Substitutions in an antibody Fv modeled against an iron-only hydrogenase system regulator

The starting design is an antibody Fv that sits across helix, strand and loop residues of its target, the iron-only hydrogenase system regulator from Marinifilaceae. All structures here are computed models, and all binding outcomes are predictions drawn from them rather than measurements.

Target: METSAIWIFGVLIHDKEKEDGCVQKILVRYADSIKTRLDLFNVEHWEGHPHGLLLIQVIGSEEEMDLFEKEIYMIEGVEIQHMMFEP

Starting design: VH: QVQLQQSGPELVKPGASVKISCKASGYDFARYYMNWVKQRPGQGLEWIGRIILYYGIINYSEKFKGKATLTADKSSSTAYMHLSSLTSVDSAVYFCARPASPNNKQTPFEYWGQGTSVTVSS VL: DILLTQSPAILSVSPGERVSLSCRASQSVSNVLHWYQQRTNGSPRPLIKYASTLLSGIPSRFSGSGSGTDFTLNINSVESEDIADYFCQQAYDLPRTFGAGTKLELK

The two are predicted to dock like this:
Amino acid sequence: METSAIWIFGVLIHDKEKEDGCVQKILVRYADSIKTRLDLFNVEHWEGHPHGLLLIQVIGSEEEMDLFEKEIYMIEGVEIQHMMFEP
Amino acid sequence: QVQLQQSGPELVKPGASVKISCKASGYDFARYYMNWVKQRPGQGLEWIGRIILYYGIINYSEKFKGKATLTADKSSSTAYMHLSSLTSVDSAVYFCARPASPNNKQTPFEYWGQGTSVTVSS
Amino acid sequence: DILLTQSPAILSVSPGERVSLSCRASQSVSNVLHWYQQRTNGSPRPLIKYASTLLSGIPSRFSGSGSGTDFTLNINSVESEDIADYFCQQAYDLPRTFGAGTKLELK
Repeated sequence: METSAIWIFGVLIHDKEKEDGCVQKILVRYADSIKTRLDLFNVEHWEGHPHGLLLIQVIGSEEEMDLFEKEIYMIEGVEIQHMMFEP
Repeated sequence: QVQLQQSGPELVKPGASVKISCKASGYDFARYYMNWVKQRPGQGLEWIGRIILYYGIINYSEKFKGKATLTADKSSSTAYMHLSSLTSVDSAVYFCARPASPNNKQTPFEYWGQGTSVTVSS
Repeated sequence: DILLTQSPAILSVSPGERVSLSCRASQSVSNVLHWYQQRTNGSPRPLIKYASTLLSGIPSRFSGSGSGTDFTLNINSVESEDIADYFCQQAYDLPRTFGAGTKLELK
């Protein structure tokens, strides 16, 4: 039985001015792959800036998820990391 | 003990090329991107570009496109910068520098190599 | 490219004096401005990150302030080991850019 891997991305927006809505634009393009999105506020241990944290569950190929991660990584005010669970 | 050990001084003729190495130790080389910086006497510091090993992405300052080529070898934990078609304005000290964070690209350059002097003489 | 203008270019002071080094950006860099020290024949090392946060191992006589376009590095009481060039760097936008530096001298 073949199933897709489960990807969970943590997206930290530490510079909202520089991020400027770019994360949301990318999430819209990947909407069909996104199963769950959780928005968290006020992660308070960064450099005096308001921070946003998104936890995003996606299902897709490793190639598709690598592209997704790269696109978000290149946003200068954003960090991204992932966990991946294989079936 | 993060260390960045650069190759030795280069004395070359105009039109030649050089390849500077930056050998990393004391951390997970593949996780961190590497910056390269040029310093000419009296000119301060100029950012050349960065190589983001984890994603295979390279960003160049526009001034250095066509002059510098950044590569890396994960198996030897070594970053390289190739400088082509050298002229007198390329005479400088060149540094590799690792950022403080592998993920937050706005952090300072925390660890620097000792610098590699390149002298272009006719 | 964001231009960083440092002043003065050279600053001569007596030991124990307080000094202020200026860095002005051609456009806002928010607080994403870092300060580096470079001693003669040495490599740069960071002193202050994000305009005002002192890095671990840096003497408390160093401090930084500013946001937007105007930034200041202060040395409360200059010591002989502080003889160096000081550079500001913005990491807000690409390409990363540096100021031309301030050379600190003791009399």

Numbering is sequential along each chain. Binder residues are marked HC (heavy chain) or LC (light chain), and unmarked residues belong to the target.

CDR-H2 lies against the helix bearing E69, K70, Y73 and M74, and HC R50 forms a salt bridge with E76 in the following loop. From CDR-H3, HC K105 hydrogen-bonds to the backbone of Y73, I75 and V78, while its neighbors reach H14, D15, E79 and Q81. The light chain meets E17, K18, E47, H49 and E76. Each trial modifies the baseline, meaning the best design so far, and is compared with it.

Trial 1 is HC Y55F/N103G. HC Y55 rests against E69, K70 and Y73, with a hydrogen bond to E69 and a backbone hydrogen bond to K70; HC N103 touches E79 and Q81. The variant scores far below the baseline and is dropped. No reliable pose emerges, so the lost hydroxyl and the added flexibility of glycine both remain possible causes.

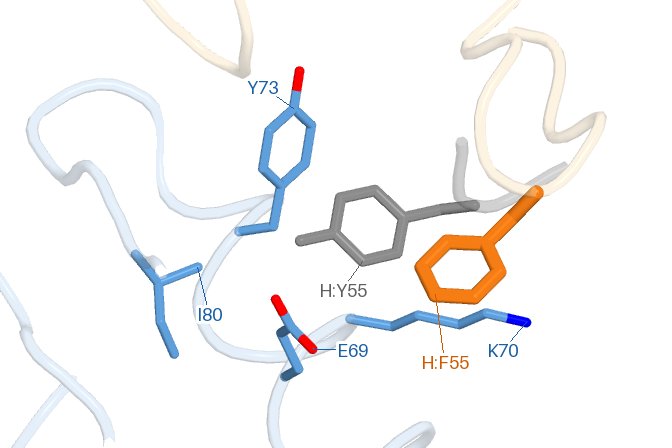
HC Y55F laid onto the baseline pose near E69, K70 and Y73, with the old side chain gray, the new one orange and target residues blue. The close-ups each come from a single predicted structure, whose polar contacts are dashed; some don't hold up in repeat predictions, and the text doesn't count them.

Trial 2 combines HC Y55F/LC L94A, changing the same tyrosine and a leucine that contacts E76. The pair is predicted to diminish binding greatly and is discarded. The binder's placement is again uncertain. HC Y55F is common to both trials, but neither separates it from its partner.

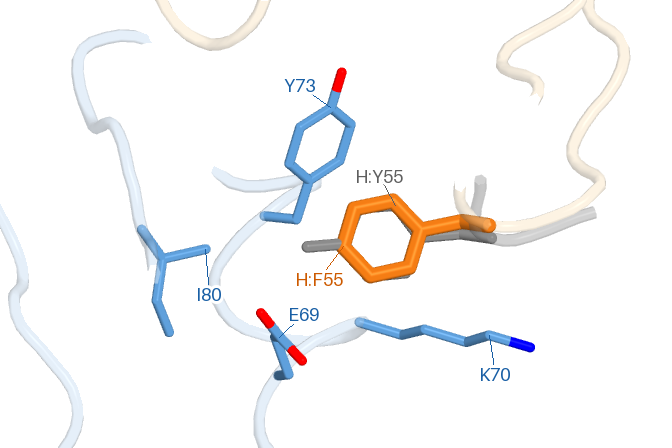
HC Y55F beside target E69, K70, Y73 and I80.

Trial 3, HC R50Q/I52P, replaces the arginine paired with E76 and an isoleucine lying against Y73 and M74. It is computed to be highly unfavorable, and the baseline stands. There is no dependable pose to inspect, though glutamine lacks the charge for a salt bridge and proline may distort CDR-H2.

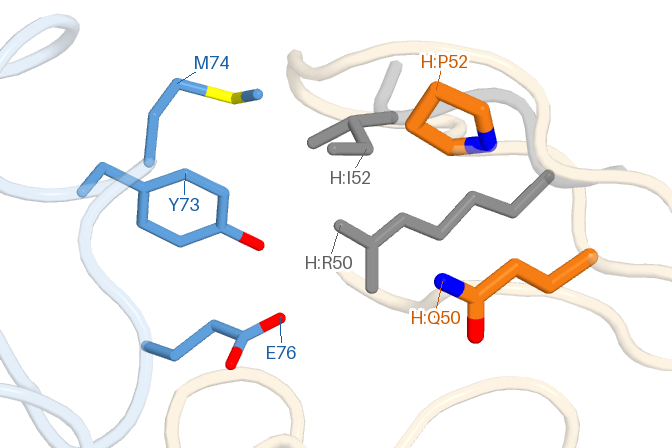
HC R50Q/I52P with target Y73, M74 and E76.

Trial 4 is HC P102I/LC D93Q. The proline makes a backbone hydrogen bond to Y73, and the aspartate a salt bridge with K18. The variant underperforms in silico and is not kept. HC I102 preserves the backbone bond, but LC Q93 only grazes K18. HC R50 also loses its bridge to E76, and hydrogen bonds from HC K105 to I75 and LC Y92 to E17 disappear, suggesting a wider loosening of polar contacts.

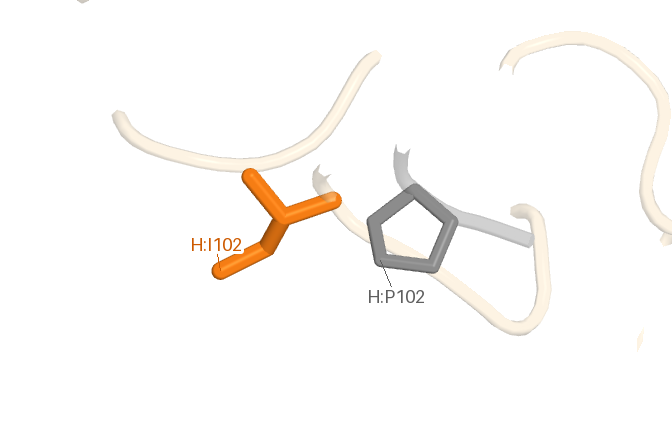
HC P102I, with no target residue near enough to be drawn.

Trial 5, HC R50S/Y55R, changes the partner of E76 and the tyrosine covering E69, K70 and Y73. It is predicted to destabilize the complex severely and is set aside. The model cannot place the binder with confidence; removing a charge pair and an aromatic surface together may leave CDR-H2 with little hold.

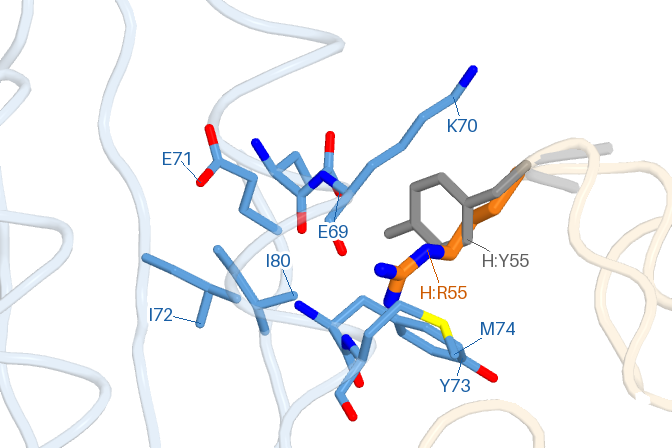
HC Y55R laid onto the baseline pose, near target E69, K70, Y73 and M74.

Trial 6 is HC I57Y/LC Y92R. The isoleucine contacts K70 and M74, while the tyrosine hydrogen-bonds to E17 and leans on K18. The variant scores about level with the baseline, which is retained. HC Y57 adds contact with Y73 and a hydrogen bond to the K70 backbone, and LC R92 forms salt bridges with D15 and E17. Meanwhile LC K49 loses its bridge to E47, and LC Y50 shifts from E47 to W46. Gains and losses may cancel.

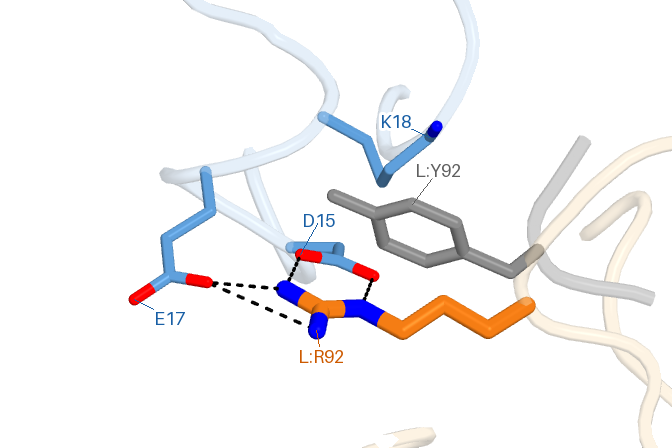
LC Y92R with target D15, E17 and K18.

Trial 7, HC R50I/LC L94V, alters both the arginine that pairs with E76 and the leucine that touches it. The result is computed to be unfavorable and is not adopted. HC I50 has no lasting target contact, LC V94 hardly reaches E76, and the LC K49 bridge to E47 is lost. Leaving E76 without these partners is the likely cost.

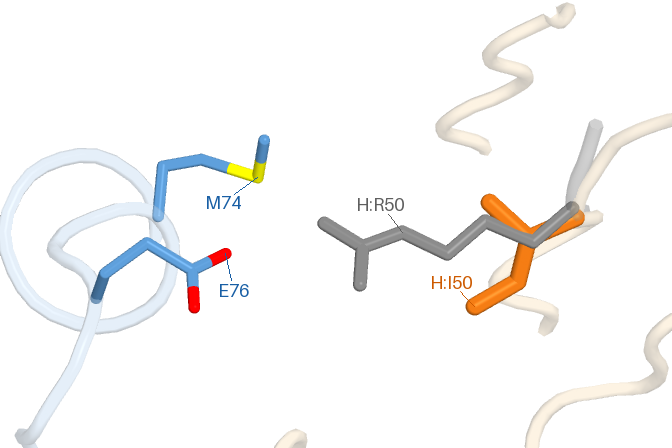
HC R50I near target M74 and E76.

Trial 8 is HC I52H/Y55F. The isoleucine lies against Y73 and M74, and the tyrosine against E69, K70 and Y73. This pair is predicted to boost binding and becomes the baseline. HC H52 both touches and hydrogen-bonds to Y73. HC F55 keeps the tyrosine's contacts apart from the hydrogen bond to E69, and LC K49 and LC Y50 let go of E47. Histidine plausibly suits Y73 by offering a ring with a polar partner, although neither substitution is tested alone. The hydroxyl at HC 55 appears dispensable in this setting.

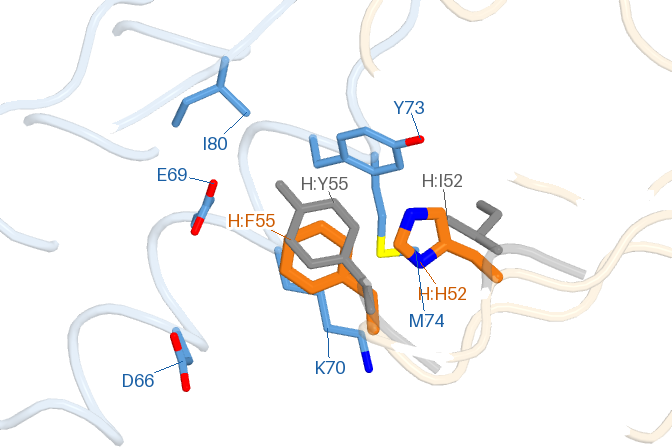
HC I52H/Y55F among target E69, K70, Y73 and M74.

Trial 9, HC R50Y/N104D, replaces the arginine at E76 and an asparagine touching H14 and E79. It scores far below the new baseline and is dropped. No trustworthy pose results. Removing a positive charge and adding a negative one would be expected to suit this acidic stretch poorly.

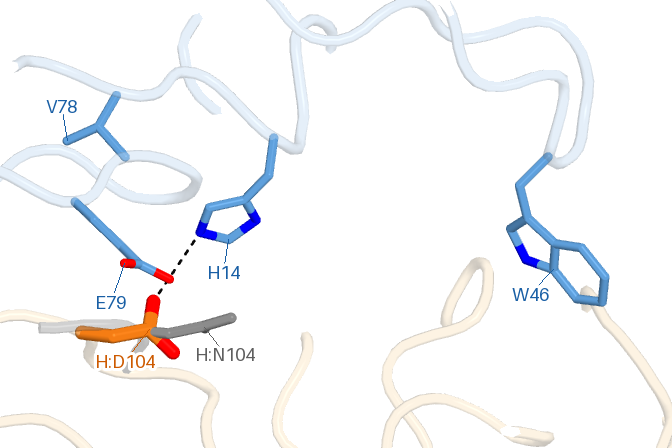
HC N104D with target H14, W46, V78 and E79.

Trial 10 is HC F55L/N103S. The phenylalanine covers E69, K70 and Y73, and the asparagine meets E79 and Q81. The variant underperforms by a wide margin in silico and is discarded. HC S103 gains hydrogen bonds to E79 and Q81, but HC L55, though still on the helix, loses the backbone bond to K70. The HC R50 bridge to E76 and the HC H52 bond to Y73 also vanish, so the ring may help seat CDR-H2.

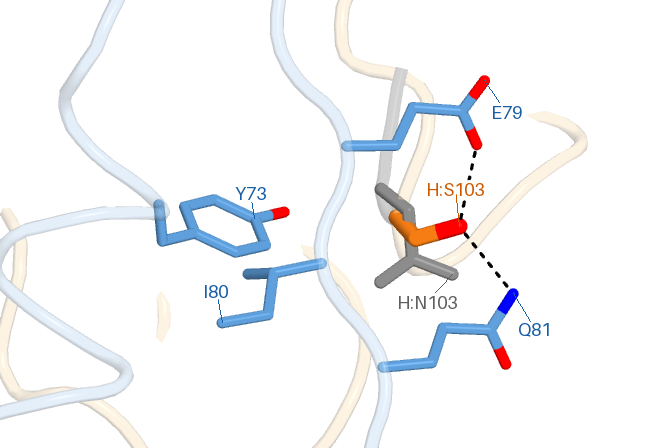
HC N103S beside target Y73, E79 and Q81.

Trial 11, HC H52A/LC S30G, removes the histidine bonded to Y73 and a serine that brushes H49. Binding is predicted to diminish sharply, so the baseline stays. Neither new residue maintains contact with the target, although HC N104 gains a hydrogen bond to E79. Since the serine was peripheral, the missing histidine is the likelier cause.

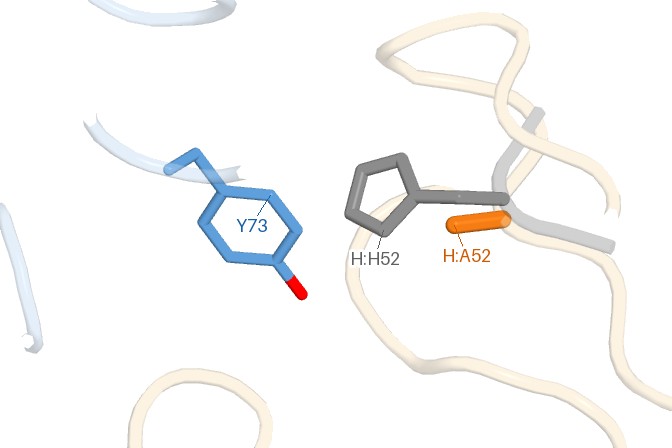
HC H52A next to target Y73.

Trial 12 is HC F55L/LC S52G, changing the ring on E69, K70 and Y73 and a serine with no persistent target contact. It is computed to be strongly unfavorable and is not kept. The pose is unresolved, but together with trial 10 the result suggests that leucine replaces the flat aromatic surface poorly.

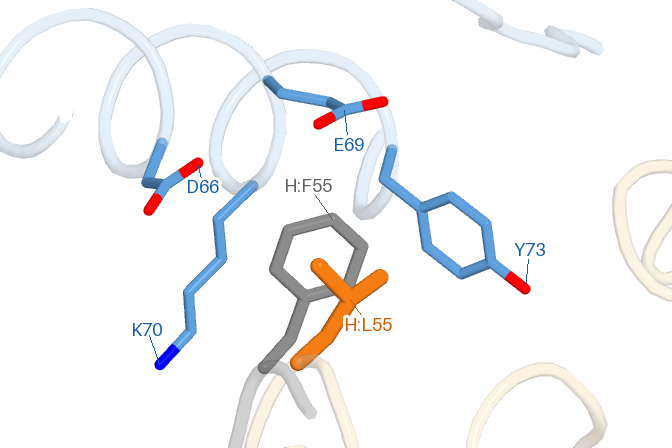
HC F55L with target D66, E69, K70 and Y73.

Trial 13, HC Y33N/LC S52R, replaces a CDR-H1 tyrosine resting on Y73 and the same uninvolved serine. The variant scores below the baseline and is set aside. HC N33 hydrogen-bonds to Y73, and LC R52 just reaches E47. However, HC H52 and HC P102 lose their bonds to Y73, and HC R50 its bridge to E76. The new bond apparently does not repay the disturbance around Y73.

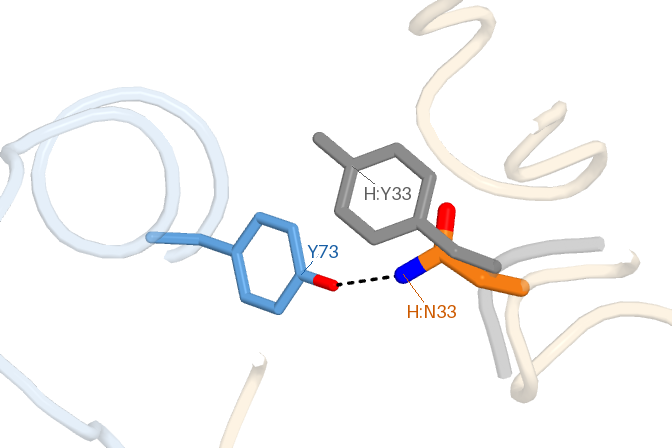
HC Y33N beside target Y73.

Trial 14 is HC I57T/LC S30G. In this baseline the isoleucine contacts Y73 and M74, while the serine skims H49. The pair is predicted to destabilize the complex greatly and is dropped. HC T57 retains only M74, and LC G30 has no stable contact. The HC R50 bridge is lost, as are the bonds from HC H52 to Y73 and HC K105 to I75. Because tyrosine was tolerated in trial 6, HC 57 may need nonpolar bulk rather than isoleucine specifically.

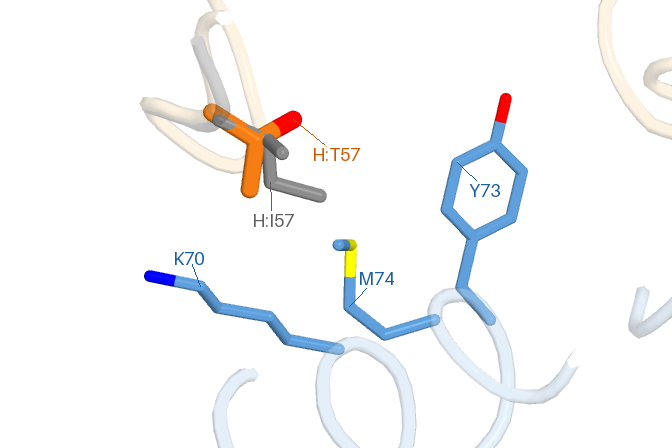
HC I57T with target K70, Y73 and M74.

Trial 15, HC P102Q/K105R, changes the proline whose backbone bonds to Y73 and the lysine bonded to the backbone of Y73, I75 and V78. It underperforms in silico, leaving the baseline in place. Both new residues keep those bonds, but the HC R50 bridge and the HC H52 hydrogen bond are lost, and LC D93 comes close to the similarly charged E76. The larger side chains may shift how the Fv sits.

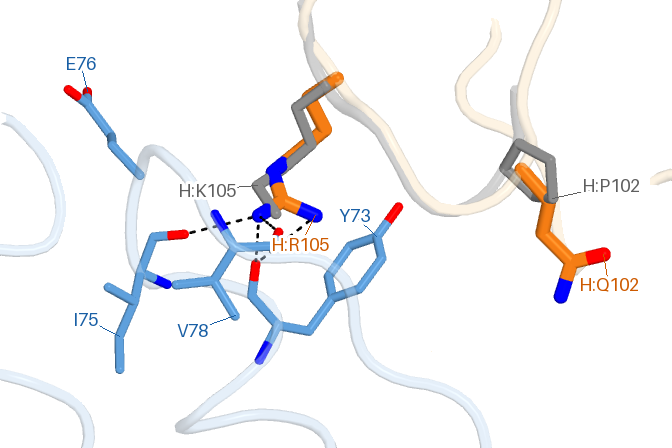
HC P102Q/K105R with target Y73, I75, E76 and V78.

Trial 16, HC K105I/Q106S, replaces that lysine and a glutamine touching H14. The variant scores far below the baseline and is discarded. HC I105 contacts H14 instead, and HC S106 makes no lasting contact. The loop rearranges, with HC N104 moving from E79 to Y73 and HC N103 leaving Q81 while bonding to E79. An isoleucine side chain cannot donate hydrogen bonds to backbone carbonyls, which probably contributes to the decline.

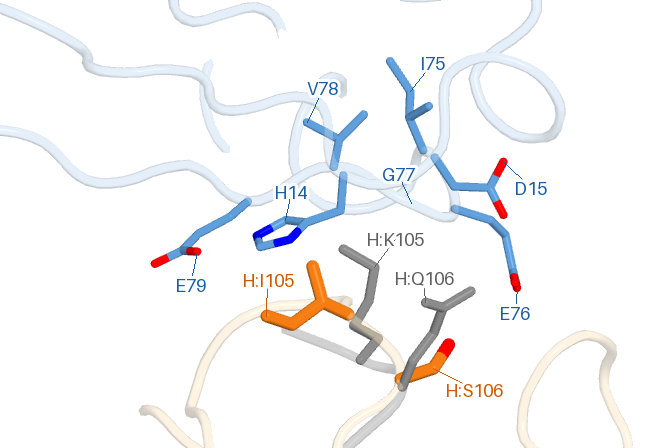
HC K105I/Q106S near target H14, D15, I75, E76 and V78.

Trial 17, HC K105W/Q106Y, puts aromatic residues in place of the same backbone-bonded lysine and the glutamine at H14. It is predicted to diminish binding severely and is not adopted. The model settles on no clear pose; the rings may be too bulky, and tryptophan cannot mimic lysine's charged tip.

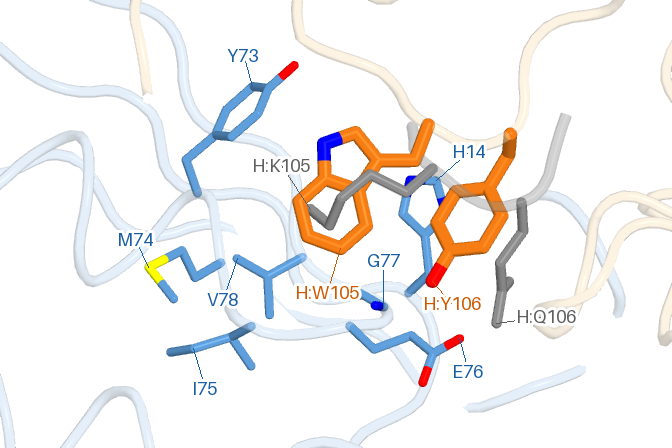
HC K105W/Q106Y near target H14, Y73, I75, E76 and V78.

Trial 18 is HC N103Y/LC Y50I. The asparagine touches E79 and Q81, whereas the tyrosine has no regular target contact in this baseline. The variant outperforms the baseline in silico and replaces it. HC Y103 lies against the same residues, and LC I50 likewise stays unengaged. A broader ring may cover the strand better, but the contacts do not explain the gain or show which substitution supplies it.

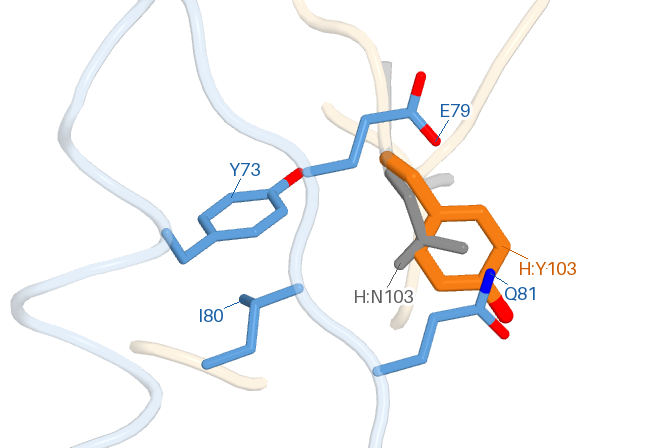
HC N103Y with target Y73, E79, I80 and Q81.

The best design overall carries HC I52H/Y55F/N103Y and LC Y50I. It scores far above the starting design, and its interface is predicted with confidence.

Final design: VH: QVQLQQSGPELVKPGASVKISCKASGYDFARYYMNWVKQRPGQGLEWIGRIHLYFGIINYSEKFKGKATLTADKSSSTAYMHLSSLTSVDSAVYFCARPASPYNKQTPFEYWGQGTSVTVSS VL: DILLTQSPAILSVSPGERVSLSCRASQSVSNVLHWYQQRTNGSPRPLIKIASTLLSGIPSRFSGSGSGTDFTLNINSVESEDIADYFCQQAYDLPRTFGAGTKLELK

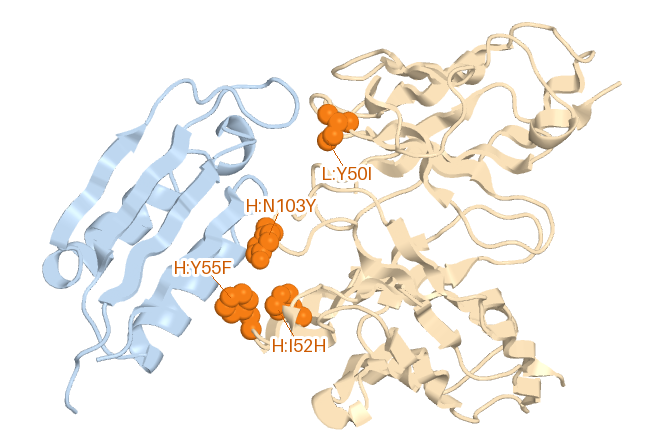
The whole final complex, with the target pale blue, the binder pale orange and side chains that differ from the start shown as orange spheres.

The predictions favor a binder that surrounds Y73 and its helix, although the paired substitutions make each positional preference an inference. The favored arrangement has aromatic rings at HC 33 and HC 55, a hydrogen-bonding histidine at HC 52, and a bulky, largely nonpolar side chain at HC 57. The adjoining target loop calls for positive charge: arginine at HC 50 pairs with E76, joined in the final model by LC R96, and lysine at HC 105 bonds to the backbone of Y73, I75 and V78. At the edges, HC Y103 covers E79 and Q81, neutral polar residues at HC 104 and HC 106 meet H14, and LC Y92 and LC D93 engage E17 and K18.

The predictions disfavor variants that shrink the side chains around Y73, replace HC R50 or HC K105, neutralize LC D93, or put an acid beside E79. Added hydrogen bonds or salt bridges do not by themselves ensure better predicted binding, particularly when the existing contacts with Y73 and E76 are disturbed.